# Reading an antibody interface with a bacterial glutaredoxin

Our starting design is an antibody Fv, made of heavy-chain (HC) and light-chain (LC) variable domains, that sits across a glutaredoxin family protein from Actinomadura logoneensis. The structures and binding outcomes here all come from computation, and none has been measured.

Target: MLGKPGCHLCDVAREVILRVVADEGVRFEERDITRDEELHREYWEQIPVTLVNGVQTDYWRVNEKRLRAAIAKRRS

Starting design: VH: QVQLQESGPGLVKPSQTLSLTCTVSAYSFSELYYWNWIRQHPGKGLEWIGYIDLSGTTRYNPSLKSRVTISRDTSKNQFSLKLSSVTAADTAVYYCARLDKATTKHSWGQGTTLTVSS VL: DIQMTQSPSSLSASVGDRVTITCRASQNILHQLAWYQQKPGKVPKPLIYSADELESGVPSRFSGSGSGTDFTLTISSLQPEDVATYFCHQFFRPPQTFGAGTKLELK

Numbering runs sequentially along each chain, not by an antibody scheme. Binder residues carry HC or LC, and all others belong to the target.

In the starting model, HC Tyr34, HC Leu99 and HC Lys101 gather around the target's loop residue Trp60, with HC Thr104 against neighbouring Arg61. HC Leu32 rests on Leu9, and HC Arg59 forms a salt bridge with Glu45. The light chain covers the strand from Gln56 to Tyr59, while its acidic CDR-L2 pairs with Arg61 and Arg66.

Each design is made from, and compared with, the best design so far.

## The Trp60 loop and its surroundings

How would you characterise the impact of HC Y34F/D53N/T104I with LC Q32F on the bound state?

Prediction: The bound state is stabilised. HC Ile104 in CDR-H3 and LC Phe32 in CDR-L1 keep their predecessors' contacts with Arg61 and Tyr59, respectively, and both now reach Trp60. HC Phe34 stays on Trp60, HC Asn53 grazes Trp44 and Glu45, and LC Phe91 loses a backbone hydrogen bond to Tyr59. More nonpolar surface around Trp60 plausibly helps, though no single mutation can take the credit. All four are carried forward.

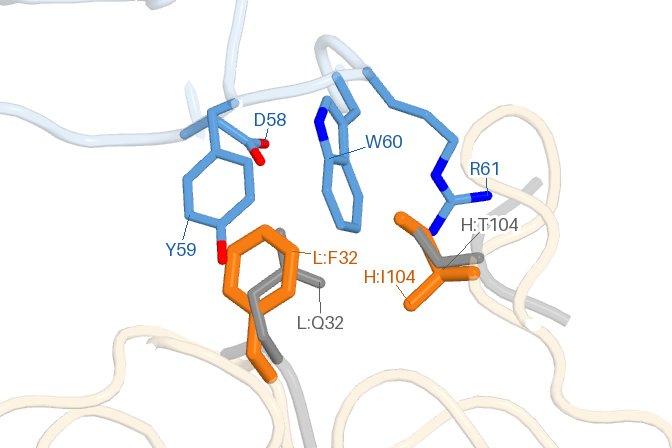
HC T104I and LC Q32F beside Asp58, Tyr59, Trp60 and Arg61, with old side chains gray, new ones orange and target residues blue. Only one of the repeated predictions is pictured each time, with dashes for its possible hydrogen bonds; the discussion ignores those that don't recur across predictions.

Would HC F34D/A102L/I104Q with LC F92Y make this binder worse or better at binding the target?

Prediction: Far worse. The model cannot place the binder with confidence, so there are no new contacts to read. Two nonpolar partners of Trp60 become charged or polar, a likely cost, but the other two mutations could contribute.

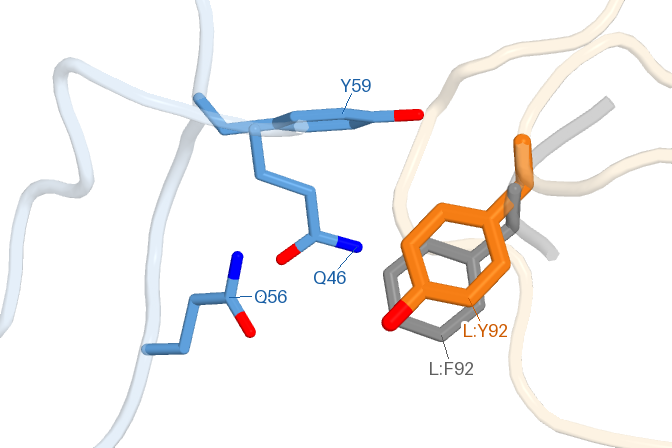
LC F92Y with the target's Gln46, Gln56 and Tyr59.

What happens to binding when the binder carries HC L32Y?

Prediction: Binding probably stays level. This CDR-H1 leucine lies against Leu9. Tyrosine keeps that contact and extends to His8, while HC Lys101 also meets Leu9. The wider contact brings no evident benefit, and leucine stays.

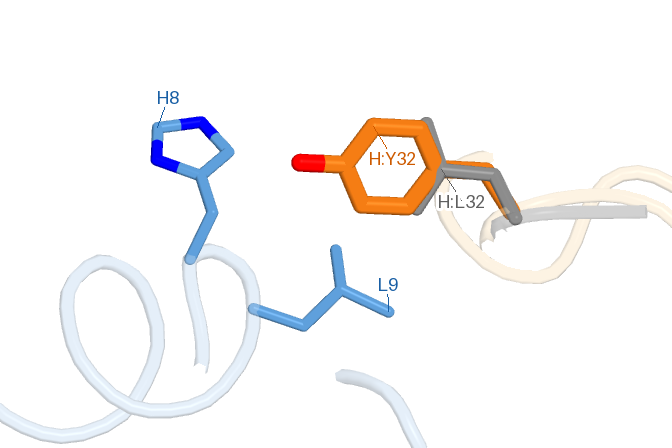
HC L32Y next to the target's His8 and Leu9.

Is binding lost with HC A102S?

Prediction: No, it's preserved. Alanine and serine alike only brush Leu9 and Arg61 from CDR-H3, so the added hydroxyl seems to have little to do. Alanine remains.

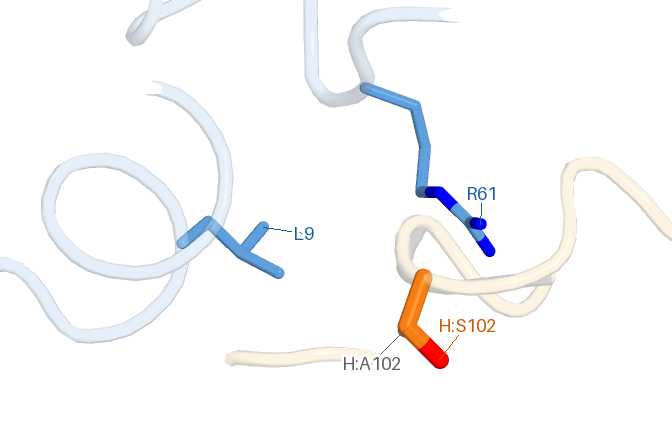
HC A102S near the target's Leu9 and Arg61.

How does HC L99N with LC F92K affect the bound state?

Prediction: It is greatly destabilised, and no reliable arrangement of the complex emerges. HC Leu99 had lain against Trp60, and LC Phe92 in CDR-L3 against Tyr59. A short amide and a charged lysine may cover those rings poorly, but we cannot divide the blame.

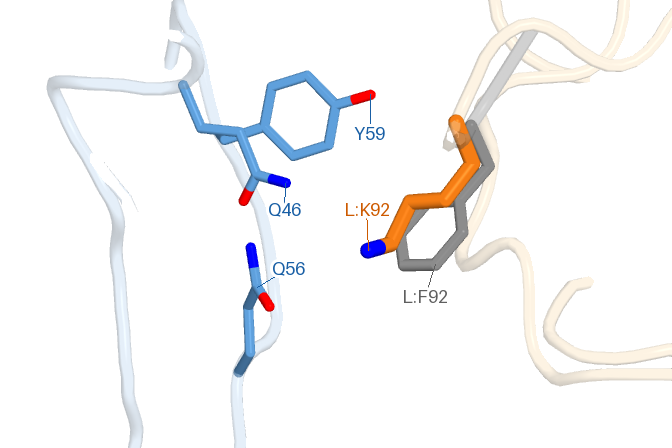
LC F92K with the target's Gln46, Gln56 and Tyr59.

Would HC I104T with LC F32R make binding worse or better?

Prediction: Neither better nor worse. Both positions let go of Trp60, but HC Thr104 hydrogen-bonds to Arg61. LC Arg32 still lies on Tyr59, bonds to its backbone and forms a salt bridge with Asp58. It also approaches the like-charged Arg66, and LC His31 loses Asp58. Gains and losses appear to cancel, and neither mutation is kept.

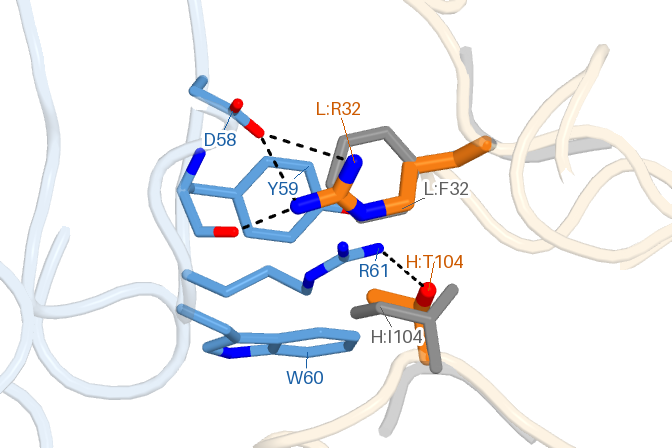
LC F32R and HC I104T around the target's Asp58, Tyr59, Trp60 and Arg61.

## The helical patches at Trp44 and Leu9

What happens to binding with HC T57Y and LC Y49A?

Prediction: Binding probably improves. In CDR-H2, HC Thr57 touched Trp44, and the larger tyrosine spans both Trp44 and Glu45. LC position 49, in the framework, makes no lasting target contact with either side chain. The tyrosine is the more visible explanation, although an indirect framework effect is possible. Both join the best design so far.

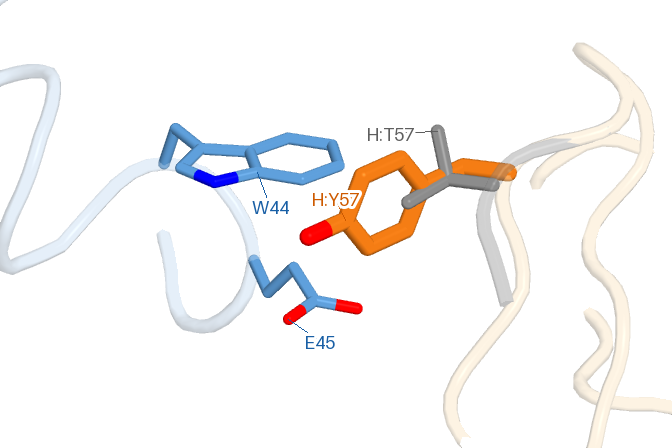
HC T57Y beside the target's Trp44 and Glu45.

Is binding lost with HC L32Y in this new setting?

Prediction: Yes, binding declines. The tyrosine again touches His8 and Leu9, and LC Phe91 regains its backbone bond to Tyr59, but HC Tyr57 slips off Glu45. The bulkier ring may shift the binder, so that a previously neutral mutation now carries a cost. Leucine stays.

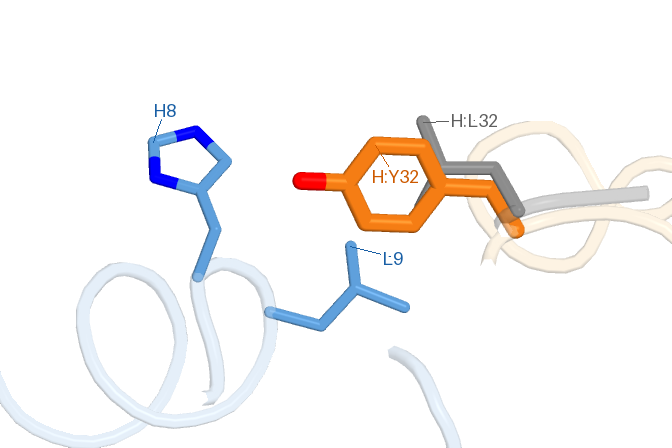
HC L32Y against the target's His8 and Leu9.

How would you describe the effect of HC L54F on the bound state?

Prediction: The bound state is stabilised. This CDR-H2 leucine had no consistent partner, whereas phenylalanine reaches Trp44 and Glu45. Although HC Tyr57 leaves Glu45, HC Phe34 now touches it, HC Asn53 hydrogen-bonds to it, and HC Lys101 meets Leu9. A broad, flat ring seems to close a gap beside the tryptophan. It is carried forward.

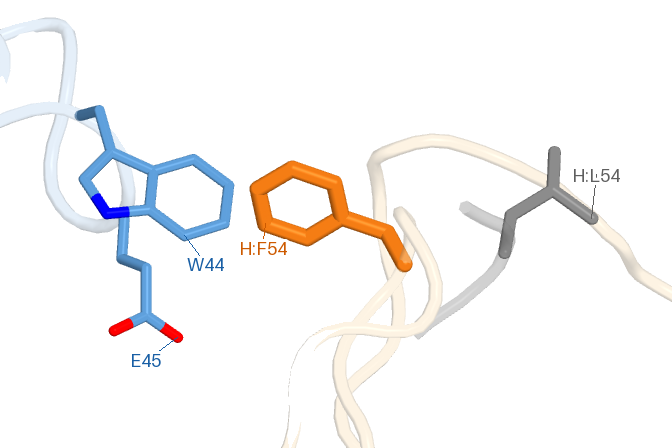
HC L54F with the target's Trp44 and Glu45.

## CDR-H3 and the light chain

Hypothetically, would HC L99R make this binder worse or better?

Prediction: Better. Arginine lies against Trp60 as leucine did. Elsewhere, HC Asn53 gains contact with Trp44 and LC Phe32 loses Trp60. These contacts do not clearly explain the gain, though arginine's long chain and flat, positive tip often suit a tryptophan ring. HC Arg99 enters the best design so far.

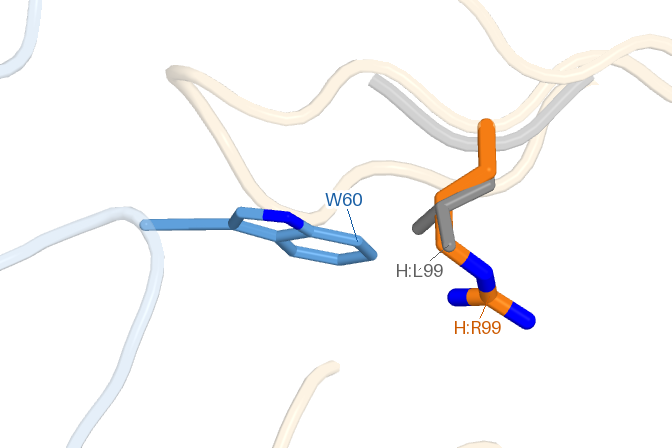
HC L99R beside the target's Trp60.

What becomes of binding with HC I104P and LC F32N/F91S/R93L?

Prediction: Binding probably deteriorates. HC Pro104 keeps Trp60 and Arg61, and LC Asn32 adds a hydrogen bond to Tyr59. However, LC Ser91 gives up the phenylalanine's hold on Trp60 and Tyr59, and LC Leu93 hardly reaches Gln46. LC Glu53 loses its salt bridge to Arg66, and LC Phe92 its backbone bond to Tyr59. New polar contacts, including a salt bridge from HC Glu31 to Lys4, apparently fail to compensate. The set is dropped.

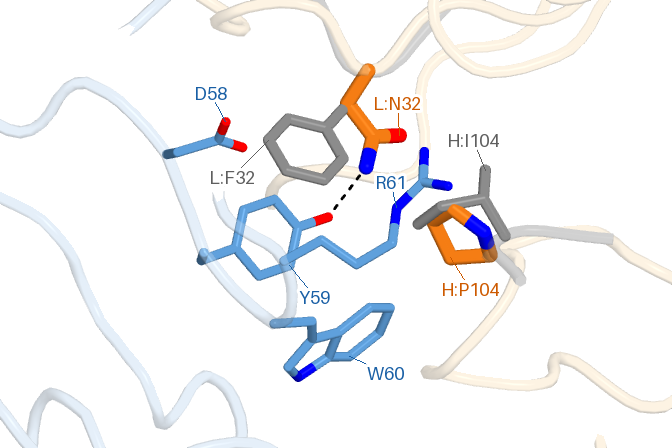
HC I104P and LC F32N around the target's Asp58, Tyr59, Trp60 and Arg61.

Is binding lost if HC A102S is made now?

Prediction: No, it's preserved. Serine once more just skims Leu9 and Arg61, suggesting that either small side chain will do. Alanine stays.

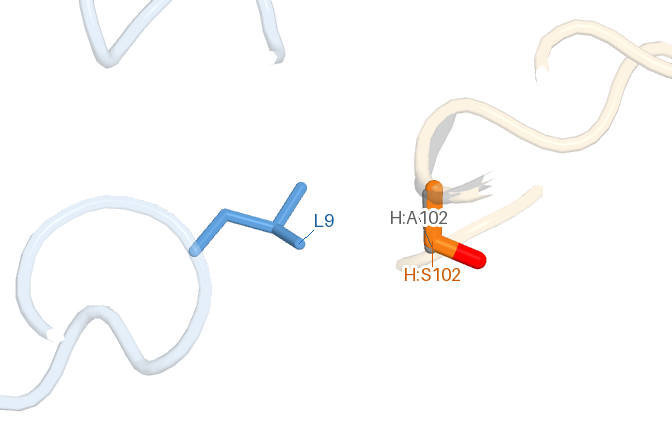
HC A102S near the target's Leu9.

## Around Trp44, Glu45 and Tyr59

What is the impact of HC F54Y/A102S on the bound state?

Prediction: It is essentially unaltered. HC Tyr54 keeps the ring against Trp44 and adds a hydrogen bond to that residue's backbone, while HC Ser102 stays marginal. The new bond may only repay the cost of taking a hydroxyl out of water. Neither mutation is adopted.

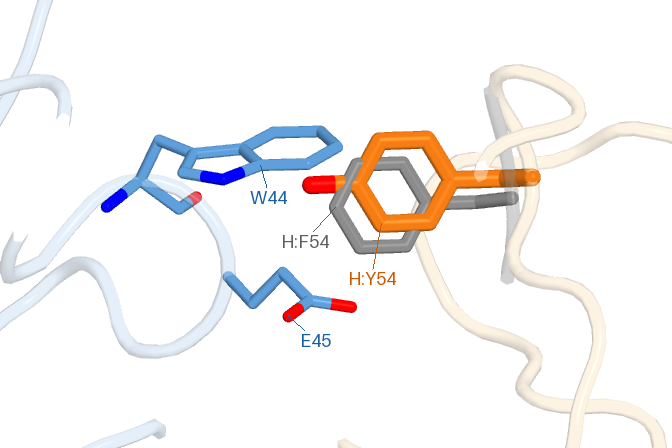
HC F54Y beside the target's Trp44 and Glu45.

Would HC Y51Q/N53P/F54M/R59T make for a worse binder or a better one?

Prediction: Worse. HC Gln51 and HC Thr59 hydrogen-bond to Glu45, but the packing of their predecessors and the arginine's salt bridge are gone. HC Pro53 keeps Trp44 but cannot donate a bond to Glu45, and HC Met54 and HC Ser55 lose touch with Trp44. Together these changes seem to loosen CDR-H2, and they are discarded.

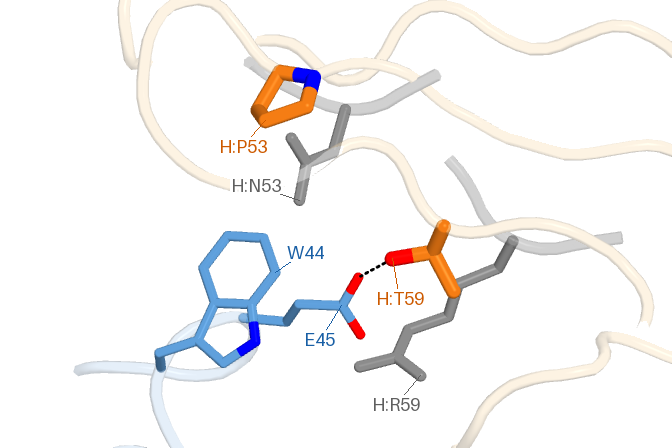
HC R59T and HC N53P with the target's Trp44 and Glu45.

What happens to binding when the binder carries HC F54L/I104T?

Prediction: Binding probably deteriorates sharply. HC Leu54 falls away from Trp44, and HC Thr104 keeps Arg61 but not Trp60. HC Phe34 and HC Tyr51 also stop packing on Glu45. Although LC Phe32 returns to Trp60, thinning the cover on both tryptophans at once is the likely problem. Both mutations are left behind.

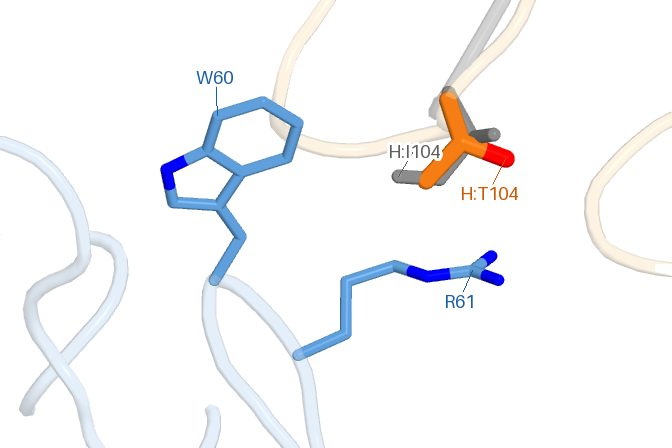
HC I104T next to the target's Trp60 and Arg61.

Is binding lost with LC F32Q?

Prediction: Yes, binding declines. Glutamine touches Tyr59 just as phenylalanine does, and LC Leu30 even gains Asp58, so the contacts leave the decline unexplained. A rigid ring may fit the tyrosine better than a flexible amide. Phenylalanine stays.

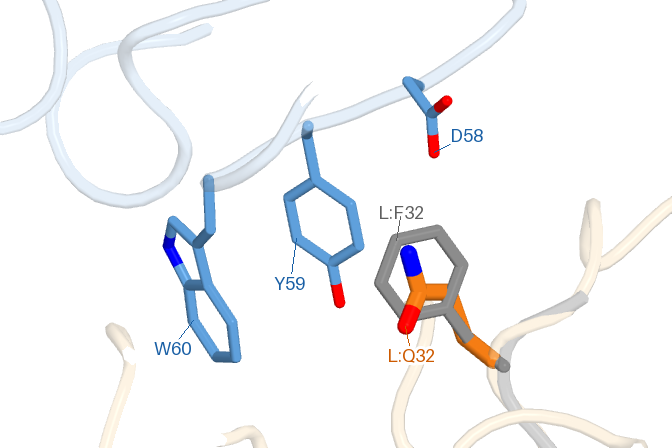
LC F32Q with the target's Asp58, Tyr59 and Trp60.

How does the bound state respond to HC F34N?

Prediction: It is destabilised. The CDR-H1 phenylalanine bridges Glu45 and Trp60, whereas asparagine only grazes Trp60. HC Asn53 and HC Phe54 both leave Trp44, and the former loses its bond to Glu45. The ring appears to support neighbouring contacts as well as its own, and it is retained.

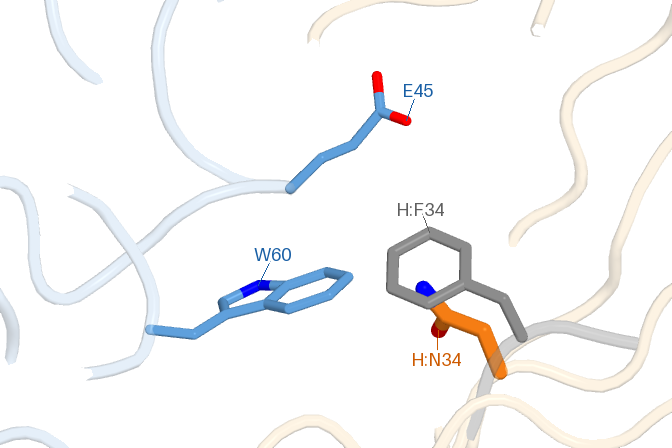
HC F34N with the target's Glu45 and Trp60.

Would HC Y51L make binding worse or better?

Prediction: Far worse. This CDR-H2 tyrosine both lies against Glu45 and hydrogen-bonds to it, while leucine is shorter, has no hydroxyl and scarcely reaches the helix. HC Asn53 loses Glu45, and HC Phe54 and HC Ser55 lose Trp44. New contacts with His40 and Arg41 suggest that the loop settles into a less favourable position. Tyrosine stays.

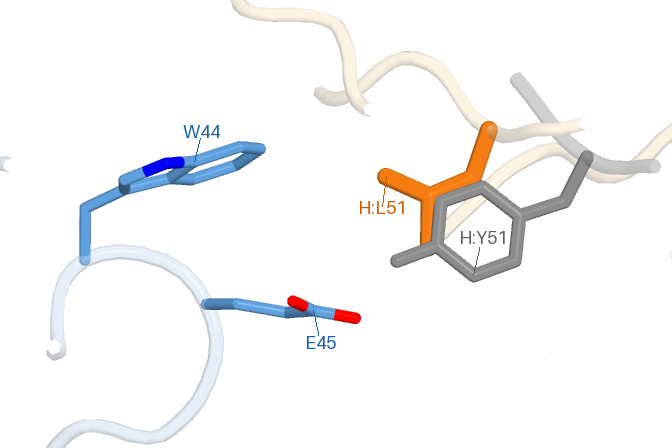
HC Y51L beside the target's Trp44 and Glu45.

## What this target wants from a binder

The best design overall carries HC Y34F/D53N/L54F/T57Y/L99R/T104I and LC Q32F/Y49A. It is predicted to bind far better than the starting design, and its interface is modelled with confidence.

Final design: VH: QVQLQESGPGLVKPSQTLSLTCTVSAYSFSELYFWNWIRQHPGKGLEWIGYINFSGYTRYNPSLKSRVTISRDTSKNQFSLKLSSVTAADTAVYYCARRDKATIKHSWGQGTTLTVSS VL: DIQMTQSPSSLSASVGDRVTITCRASQNILHFLAWYQQKPGKVPKPLIASADELESGVPSRFSGSGSGTDFTLTISSLQPEDVATYFCHQFFRPPQTFGAGTKLELK

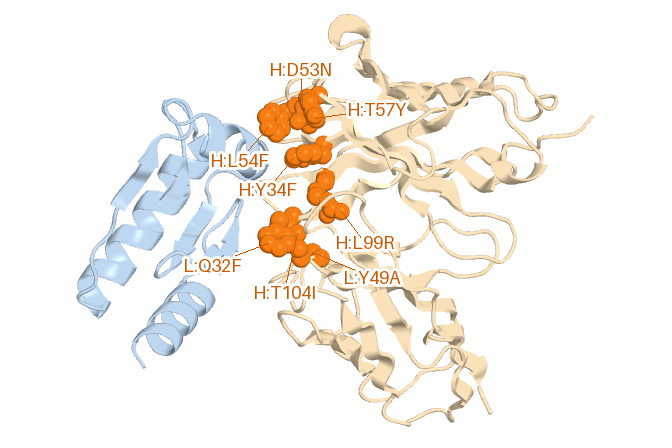
The whole final complex, with the target pale blue, the binder pale orange and side chains that differ from the start as orange spheres.

The predictions favour generous cover for the target's Trp44, Tyr59 and Trp60. At Trp44, that means an aromatic ring at HC 54, alongside HC Tyr57. Adjacent Glu45 suits polar partners: HC Tyr51 above all, with HC Asn53 and the salt bridge from HC Arg59. HC Phe34 links this helix to Trp60, where arginine is favoured over leucine at HC 99 and HC Ile104 adds nonpolar cover.

In the light chain, the favoured design keeps phenylalanines at LC 32, 91 and 92 around Tyr59 and Trp60, and LC Glu53 opposite Arg61 and Arg66. Arginine at LC 32 is tolerated, at least when paired with HC Thr104.

The predictions argue against asparagine at HC 34, leucine at HC 51 or 54, and glutamine at LC 32. Enlarging HC Leu32 to tyrosine or giving HC Ala102 a hydroxyl offers nothing. Above all, avoid removing several large side chains from the target's aromatic residues at once, even when new hydrogen bonds appear in exchange.